Client: A loop lysine on the target, cytochrome c from Myxococcota, sits between the heavy and light chains of this antibody Fv.

Target: MTKPVPWIFLLALSTFACSASTSSRVSTINGLKGDATAGKSVYTSNCASCHGSDAKSGSARESLPSKSASTAYAQIIDGKGSMPSFDNLSDQDIANVWAYVQSLK

Starting design: VH: EVKLVESGGGLVKPGGSLKLSCAASGFTVSKVAMSWVRQSPEKRLEWVAEVKYHKGKIYYPDTVTGRFTISRDNAKNILYLEMSSLRSEDTAMYYCTRDPGDGGSISVFLYWGQGTLVTVSA VL: DILLTQSPASLSASVGETVTITCRASENVDRDFAWYQQKQGKSPQLLVYNADRLEEGVPSRFSGSGSDTQFSLKINTLQPEDFGTYYCQHDVTNPWTFGGGTKLEIK

Backbone model:
Amino acid sequence: MTKPVPWIFLLALSTFACSASTSSRVSTINGLKGDATAGKSVYTSNCASCHGSDAKSGSARESLPSKSASTAYAQIIDGKGSMPSFDNLSDQDIANVWAYVQSLK
Amino acid sequence: EVKLVESGGGLVKPGGSLKLSCAASGFTVSKVAMSWVRQSPEKRLEWVAEVKYHKGKIYYPDTVTGRFTISRDNAKNILYLEMSSLRSEDTAMYYCTRDPGDGGSISVFLYWGQGTLVTVSA
Amino acid sequence: DILLTQSPASLSASVGETVTITCRASENVDRDFAWYQQKQGKSPQLLVYNADRLEEGVPSRFSGSGSDTQFSLKINTLQPEDFGTYYCQHDVTNPWTFGGGTKLEIK
Repeated sequence: MTKPVPWIFLLALSTFACSASTSSRVSTINGLKGDATAGKSVYTSNCASCHGSDAKSGSARESLPSKSASTAYAQIIDGKGSMPSFDNLSDQDIANVWAYVQSLK
Repeated sequence: EVKLVESGGGLVKPGGSLKLSCAASGFTVSKVAMSWVRQSPEKRLEWVAEVKYHKGKIYYPDTVTGRFTISRDNAKNILYLEMSSLRSEDTAMYYCTRDPGDGGSISVFLYWGQGTLVTVSA
Repeated sequence: DILLTQSPASLSASVGETVTITCRASENVDRDFAWYQQKQGKSPQLLVYNADRLEEGVPSRFSGSGSDTQFSLKINTLQPEDFGTYYCQHDVTNPWTFGGGTKLEIK
């Protein structure tokens, strides 16, 4: 008559979600449908002071509507030059703000 | 006048370490994006470290990740590059650089120091 | 990483000639593109940003063009001070990368 020896290891798995890489986030955002109406408030709060209300004539030295979507997502996440990183915006917020920018064409 | 002066280069054996300094004047190092760019003996340019303006986010290419560390001393207005596990392919002139810092969303290397030479040789 | 293939690697020309240097990107970089000049014994100097915008103080005989994956730097009516090495660079996302350089020599 054999008794199994129970060894119970309680694994308290504290999974710290690593931040997704920029390229992984860009891939995810490319699959989302942007809502330009929701994007307007994100743009006004985060982008308009440097890029202008038209996304073309601000002090940031560039016209946003002509950029490729994947480039724009990566630059929003990472920042570039004097542009801050907005990696704290959700993937859906980034898709939404880009849809808004595209509506300004 | 923006001025960048690198120091701390020298001859080091493979596997060794060096710490480079860049003394900055005419601007505040914490208010701009700053980088280290190196130029090999073959005259190839490679960006090797960046500290961005906002939140001080730090980026490296794969060639140096885990071996190089960029940092700032804001009180002294100095940018550093700590290099470890040095290899012969790290032999280069190392330049301290700064972006335009004028509100633009461009990452170009507008201001350059004179460079400091690092030679990695057995 | 985005590879920038710069050509030619070297070029000989006479004062007064017009030359064109090209750079091809392995991926779309939109117009996030720059050109630098390096004179012998000096650090590089920015010439062009955003593909076709001249940096302050750069002579108008320099012009940049291109978008996406194909870019050119044109130097009209070469002057003696234009000889040196020219580099392209993209600034679309990290890592920032440079072309291999074009050495422009006096003929």

How should I read the substitutions around it?

Consultant: Every structure and binding effect here is computed, not measured. Numbering is sequential along each chain, rather than by an antibody scheme. That lysine is target K80, and the starting design is our first baseline.

Client: Light-chain D91, in CDR-L3, lies against target K80, making a salt bridge and a backbone hydrogen bond. What does D91W do?

Consultant: It is predicted to weaken binding greatly. No reliable pose emerges, so new contacts are unknown, but a bulky, neutral ring presumably cannot replace the lysine's charge partner.

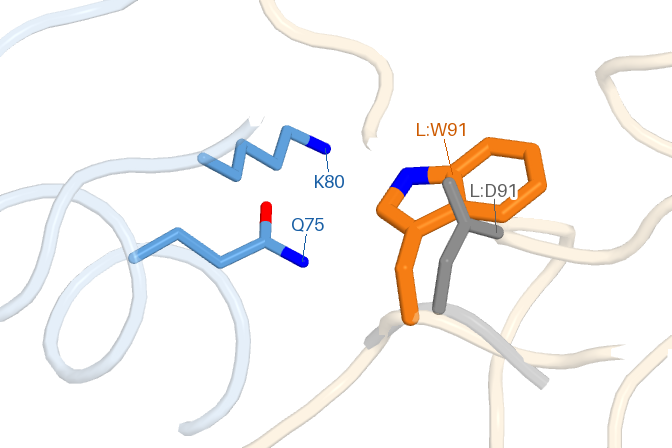
Light-chain D91W near target Q75 and K80, with the old side chain gray, the new one orange and target residues blue. In every panel, a dashed line is a polar contact in that particular model; the text counts only contacts that most of the models share.

Client: And heavy-chain Y59K, in CDR-H2? The tyrosine rests on target D78 and hydrogen-bonds to it.

Consultant: Predicted binding is essentially unchanged. The lysine forms a salt bridge with D78, apparently an even trade.

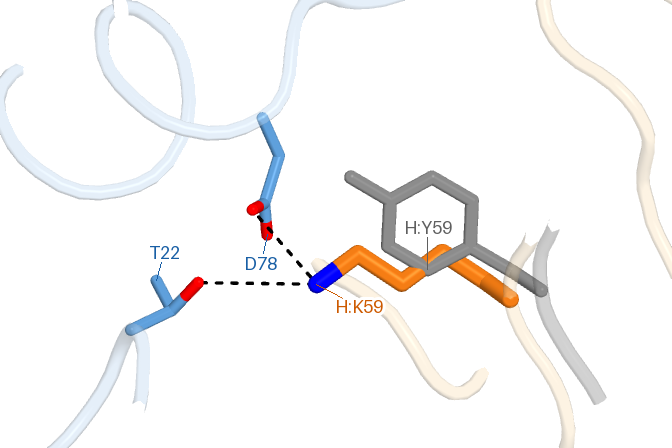
Heavy-chain Y59K with target T22 and D78.

Client: What about light-chain V29I, in CDR-L1, where valine has no lasting target contact?

Consultant: Predicted binding stays about level. Isoleucine makes none either, and some losses elsewhere, including light-chain D30's contacts with target T71, seem tolerable.

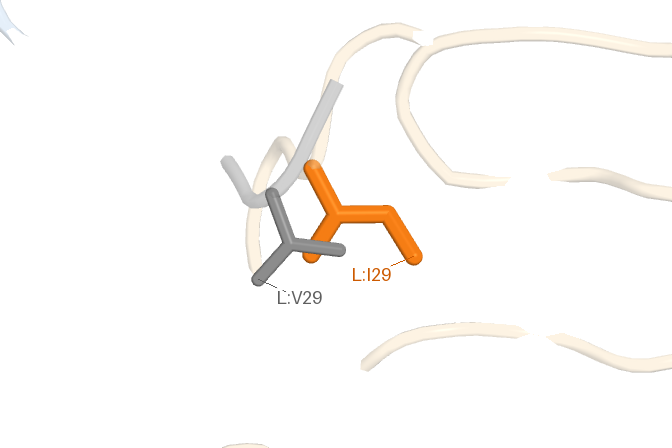
Light-chain V29I, with no target residue close enough to show.

Client: Light-chain D32, in the same loop, bridges to target K67 and K80 and hydrogen-bonds to Q75, but sits near negative E62. How does D32Y fare?

Consultant: It is a far poorer predicted binder, with no dependable pose. Pairing with the lysines probably outweighs any repulsion from E62, and tyrosine may also crowd the site.

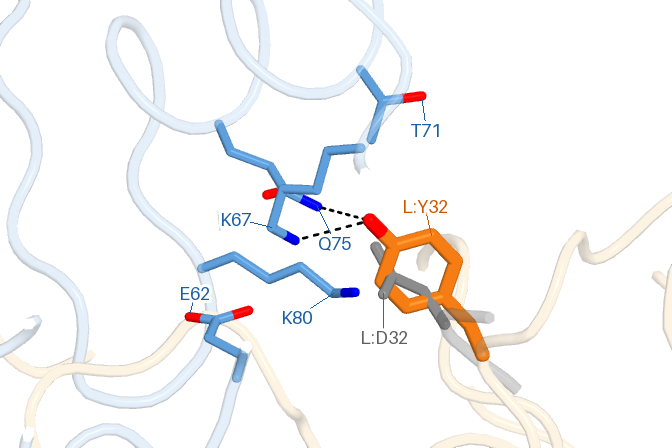
Light-chain D32Y among target E62, K67, T71, Q75 and K80.

Client: Suppose heavy-chain K55R and G103D come together? K55, in CDR-H2, pairs with target D87, while the backbone of G103, in CDR-H3, bonds to target S82.

Consultant: Predicted binding hardly moves. Arginine keeps the salt bridge, D103 hydrogen-bonds to target S59, and heavy-chain D102 takes over the S82 bond, so contacts seem mostly reshuffled.

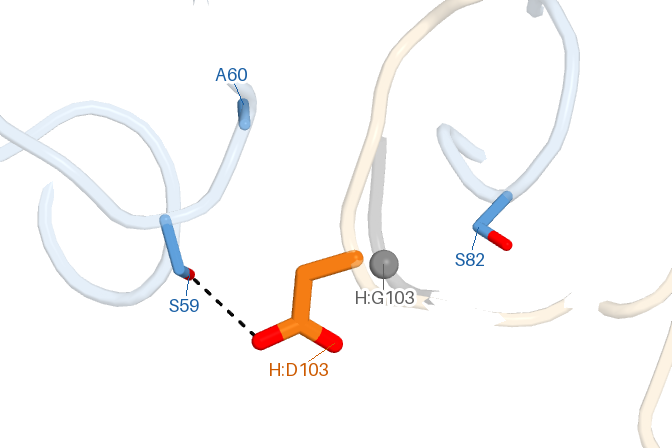
Heavy-chain G103D with target S59, A60 and S82.

Client: And heavy-chain K55G, removing the side chain that reaches target D87?

Consultant: Predicted binding is again much the same. Glycine has no persistent contact, suggesting that the lysine's bridge contributes little in this baseline.

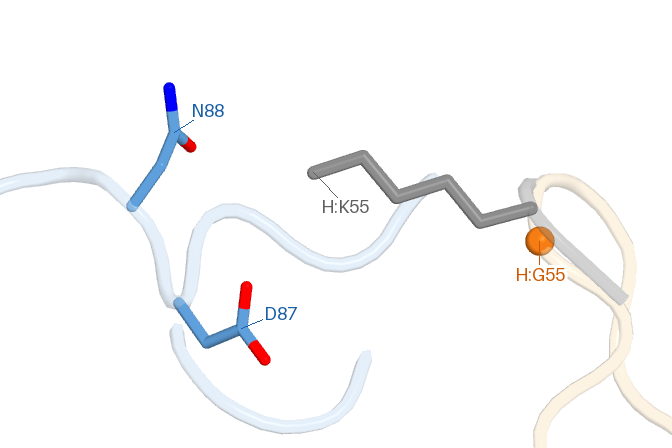
Heavy-chain K55G near target D87 and N88.

Client: What of heavy-chain K52R with D102E? K52, in CDR-H2, hydrogen-bonds to the backbone of target G79, and D102, in CDR-H3, pairs with target R61.

Consultant: This mutant is a better predicted binder and becomes the baseline. Arginine bonds to the backbones of both D78 and G79, plausibly because its broad tip can span neighboring carbonyls. E102 gives up the salt bridge and bonds through its backbone to target S59, while heavy-chain P100 settles against R61. Neither substitution can be credited alone.

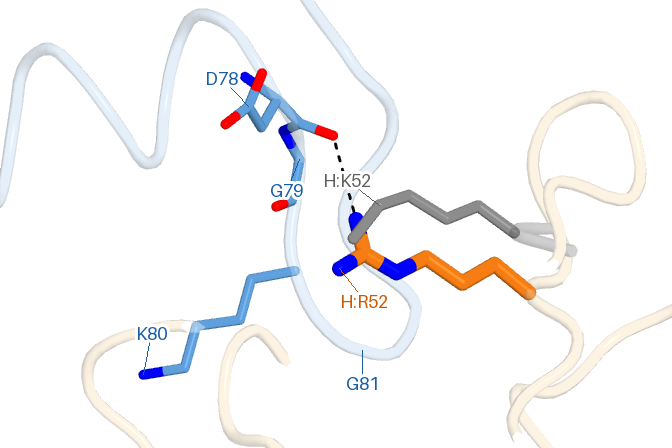
Heavy-chain K52R beside target D78, G79, K80 and G81.

Client: In this baseline, heavy-chain K55 has no regular target contact. What does K55R do by itself?

Consultant: It is predicted to strengthen binding, and is carried forward. Arginine restores the salt bridge to target D87, perhaps through its longer reach. Since it brought no gain alongside G103D earlier, its value seems to depend on context.

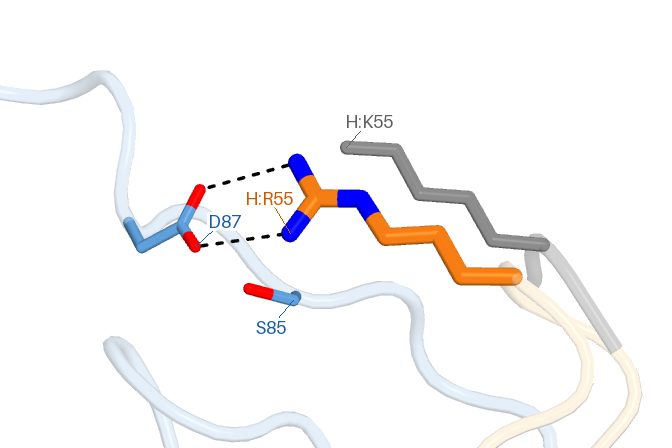
Heavy-chain K55R with target S85 and D87.

Client: Now take heavy-chain R52E with light-chain V92Y. R52 holds the target's D78 and G79 backbone, while V92, in CDR-L3, rests on target T71 and makes a backbone bond to Q75.

Consultant: The pair is predicted to destabilize the complex severely. Glutamate bonds to the target's G81 backbone instead, tyrosine only grazes T71 and K80, and heavy-chain S105 loses its bonds to target A60. An acid probably suits those carbonyls poorly, but either substitution could be responsible.

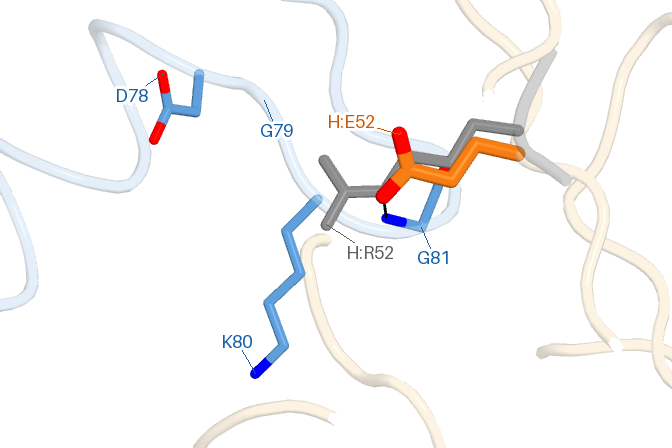
Heavy-chain R52E beside target D78, G79, K80 and G81.

Client: Heavy-chain I106, in CDR-H3, nestles against target R61 and E62. What happens with I106L?

Consultant: Predicted binding is reduced. Leucine touches only R61, and backbone bonds from heavy-chain E102 to target S59 and from S105 to target A60 disappear. Isoleucine's branching close to the backbone may help position the loop.

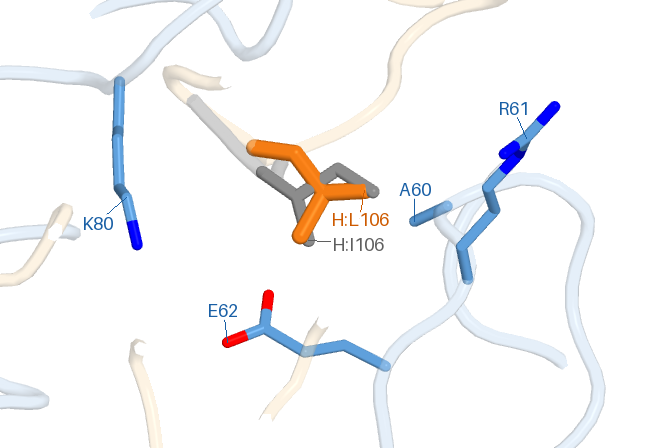
Heavy-chain I106L with target A60, R61, E62 and K80.

Client: And heavy-chain A33R, in CDR-H1, where alanine touches target G81?

Consultant: Predicted binding is largely unaffected. Arginine also lies against G81 and finds no charge partner, which may explain why it adds nothing.

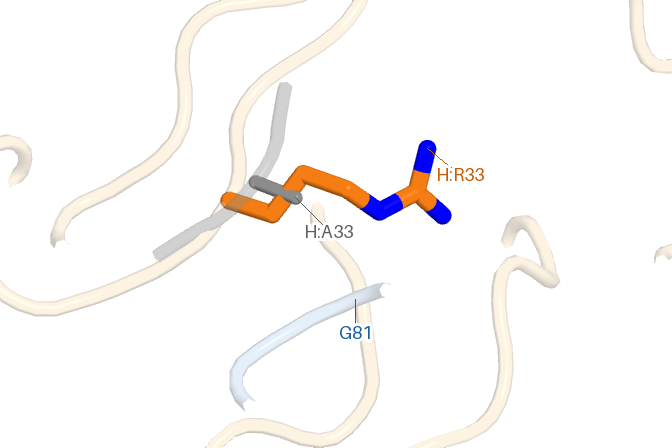
Heavy-chain A33R next to target G81.

Client: How about light-chain D91K, at the aspartate paired with target K80?

Consultant: Predicted binding is sharply reduced. The new lysine keeps no contact, the pose shifts, and heavy-chain R52 lets go of target G79. Repulsion from K80 is a likely contributor.

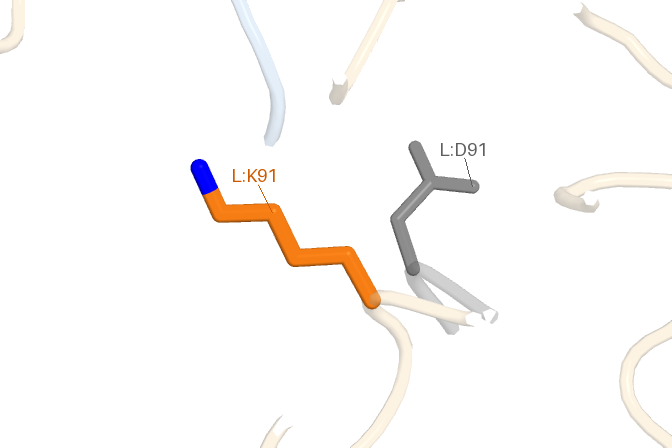
Light-chain D91K, with the old binder overlaid on the new pose and no target residue close enough to show.

Client: What does heavy-chain I106D do, where isoleucine meets target R61 and E62?

Consultant: It is a poorer predicted binder. Aspartate forms a salt bridge with R61 but sits close to E62's like charge. The same backbone bonds to target S59 and A60 vanish as with leucine, again suggesting that shape matters here.

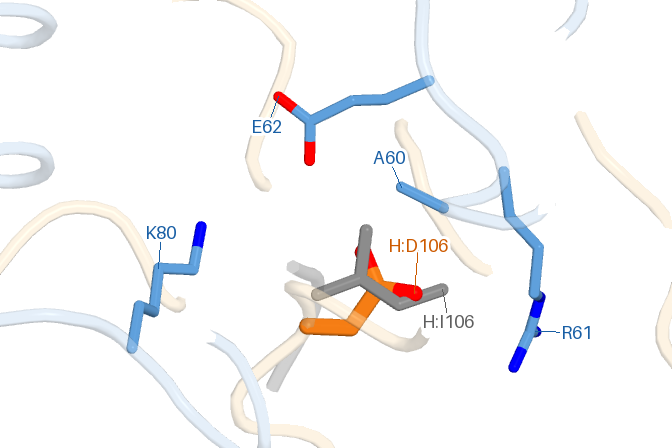
Heavy-chain I106D with target A60, R61, E62 and K80.

Client: And light-chain D91Y, putting tyrosine at that salt bridge with target K80?

Consultant: It is predicted to weaken binding drastically. The backbone bond to K80 survives, but the bridge and side-chain packing go. Tryptophan, lysine and tyrosine are all larger and none is acidic, so this spot probably needs a compact negative side chain.

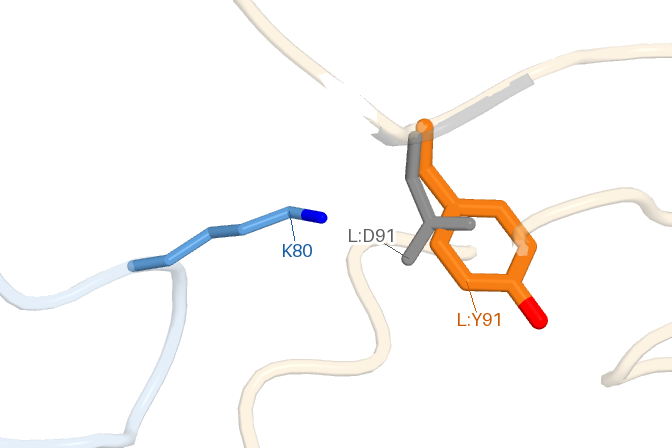
Light-chain D91Y beside target K80.

Client: Heavy-chain Y59 now only brushes target D78. What about Y59N?

Consultant: It is predicted to stabilize the complex, making it the new baseline. Asparagine has no sustained target contact, though heavy-chain R52 now also packs against target G79. A smaller neighbor might give R52 room, but the contacts do not clearly explain the gain.

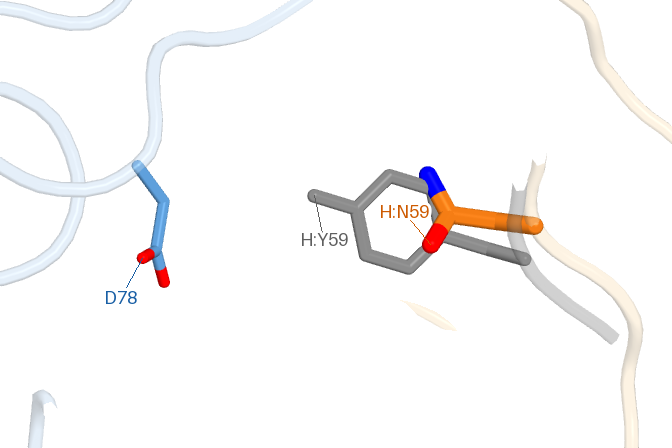
Heavy-chain Y59N near target D78.

Client: Heavy-chain G101, in CDR-H3, scarcely reaches target S82. How does G101R fare?

Consultant: It is a much poorer predicted binder. Arginine's backbone bonds to S82, but heavy-chain D99 loses its bonds to that serine, and P100 leaves target R61. The loop may need glycine's flexibility or small size.

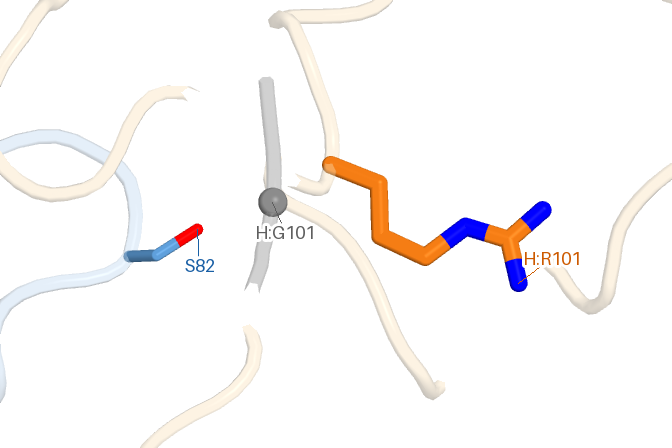
Heavy-chain G101R beside target S82.

Client: What about heavy-chain I106L together with light-chain R53W? I106 contacts target R61 and E62, while R53, in CDR-L2, touches E62 and bonds to the target's K56 backbone.

Consultant: Predicted binding is reduced. Tryptophan lies against R61 and E62 but drops the K56 bond, leucine touches only R61, and heavy-chain S105 releases target A60. I106L alone also lowered predicted binding, so tryptophan apparently offers no rescue, and its own effect is uncertain.

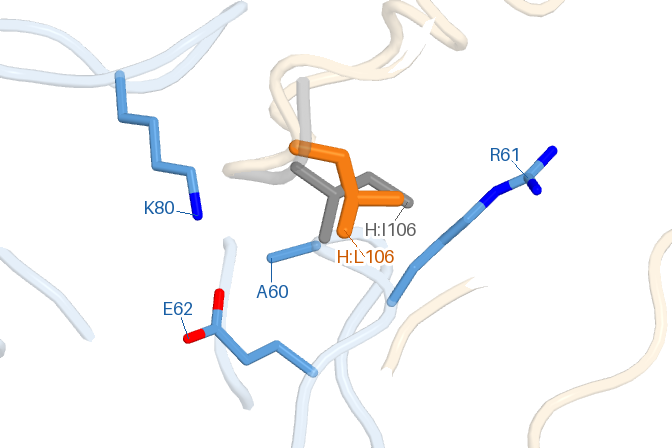
Heavy-chain I106L, from the paired mutant, with target A60, R61, E62 and K80.

Client: Which design comes out best overall?

Consultant: The one carrying heavy-chain K52R, K55R, Y59N and D102E, with the light chain untouched. It is a far better predicted binder than the start, with a confidently modelled interface.

Its sequence: VH: EVKLVESGGGLVKPGGSLKLSCAASGFTVSKVAMSWVRQSPEKRLEWVAEVRYHRGKINYPDTVTGRFTISRDNAKNILYLEMSSLRSEDTAMYYCTRDPGEGGSISVFLYWGQGTLVTVSA VL: DILLTQSPASLSASVGETVTITCRASENVDRDFAWYQQKQGKSPQLLVYNADRLEEGVPSRFSGSGSDTQFSLKINTLQPEDFGTYYCQHDVTNPWTFGGGTKLEIK

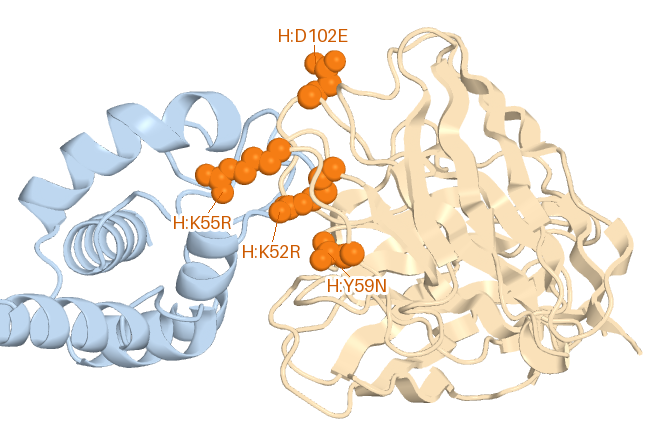
The whole final complex, with the target pale blue, the binder pale orange and side chains that differ from the start as orange spheres.

Client: So what does this target want from a binder?

Consultant: The predictions favor compact acids at light-chain 32 and 91, both pairing with target K80, and 32 with K67 too. On the heavy chain, they favor arginine at 52 against the target's D78 and G79 backbone, though that gain came together with D102E. In that setting, they also favor arginine at 55 toward target D87, and asparagine over tyrosine at 59.

In CDR-H3, they favor glycine at 101 and isoleucine at 106 against target R61 and E62, preserving the loop's bonds to target S59, A60 and S82. They argue against aromatics at light-chain 32 or 91, lysine at 91, heavy-chain R52E combined with light-chain V92Y, and gaining a salt bridge at the expense of CDR-H3's fit.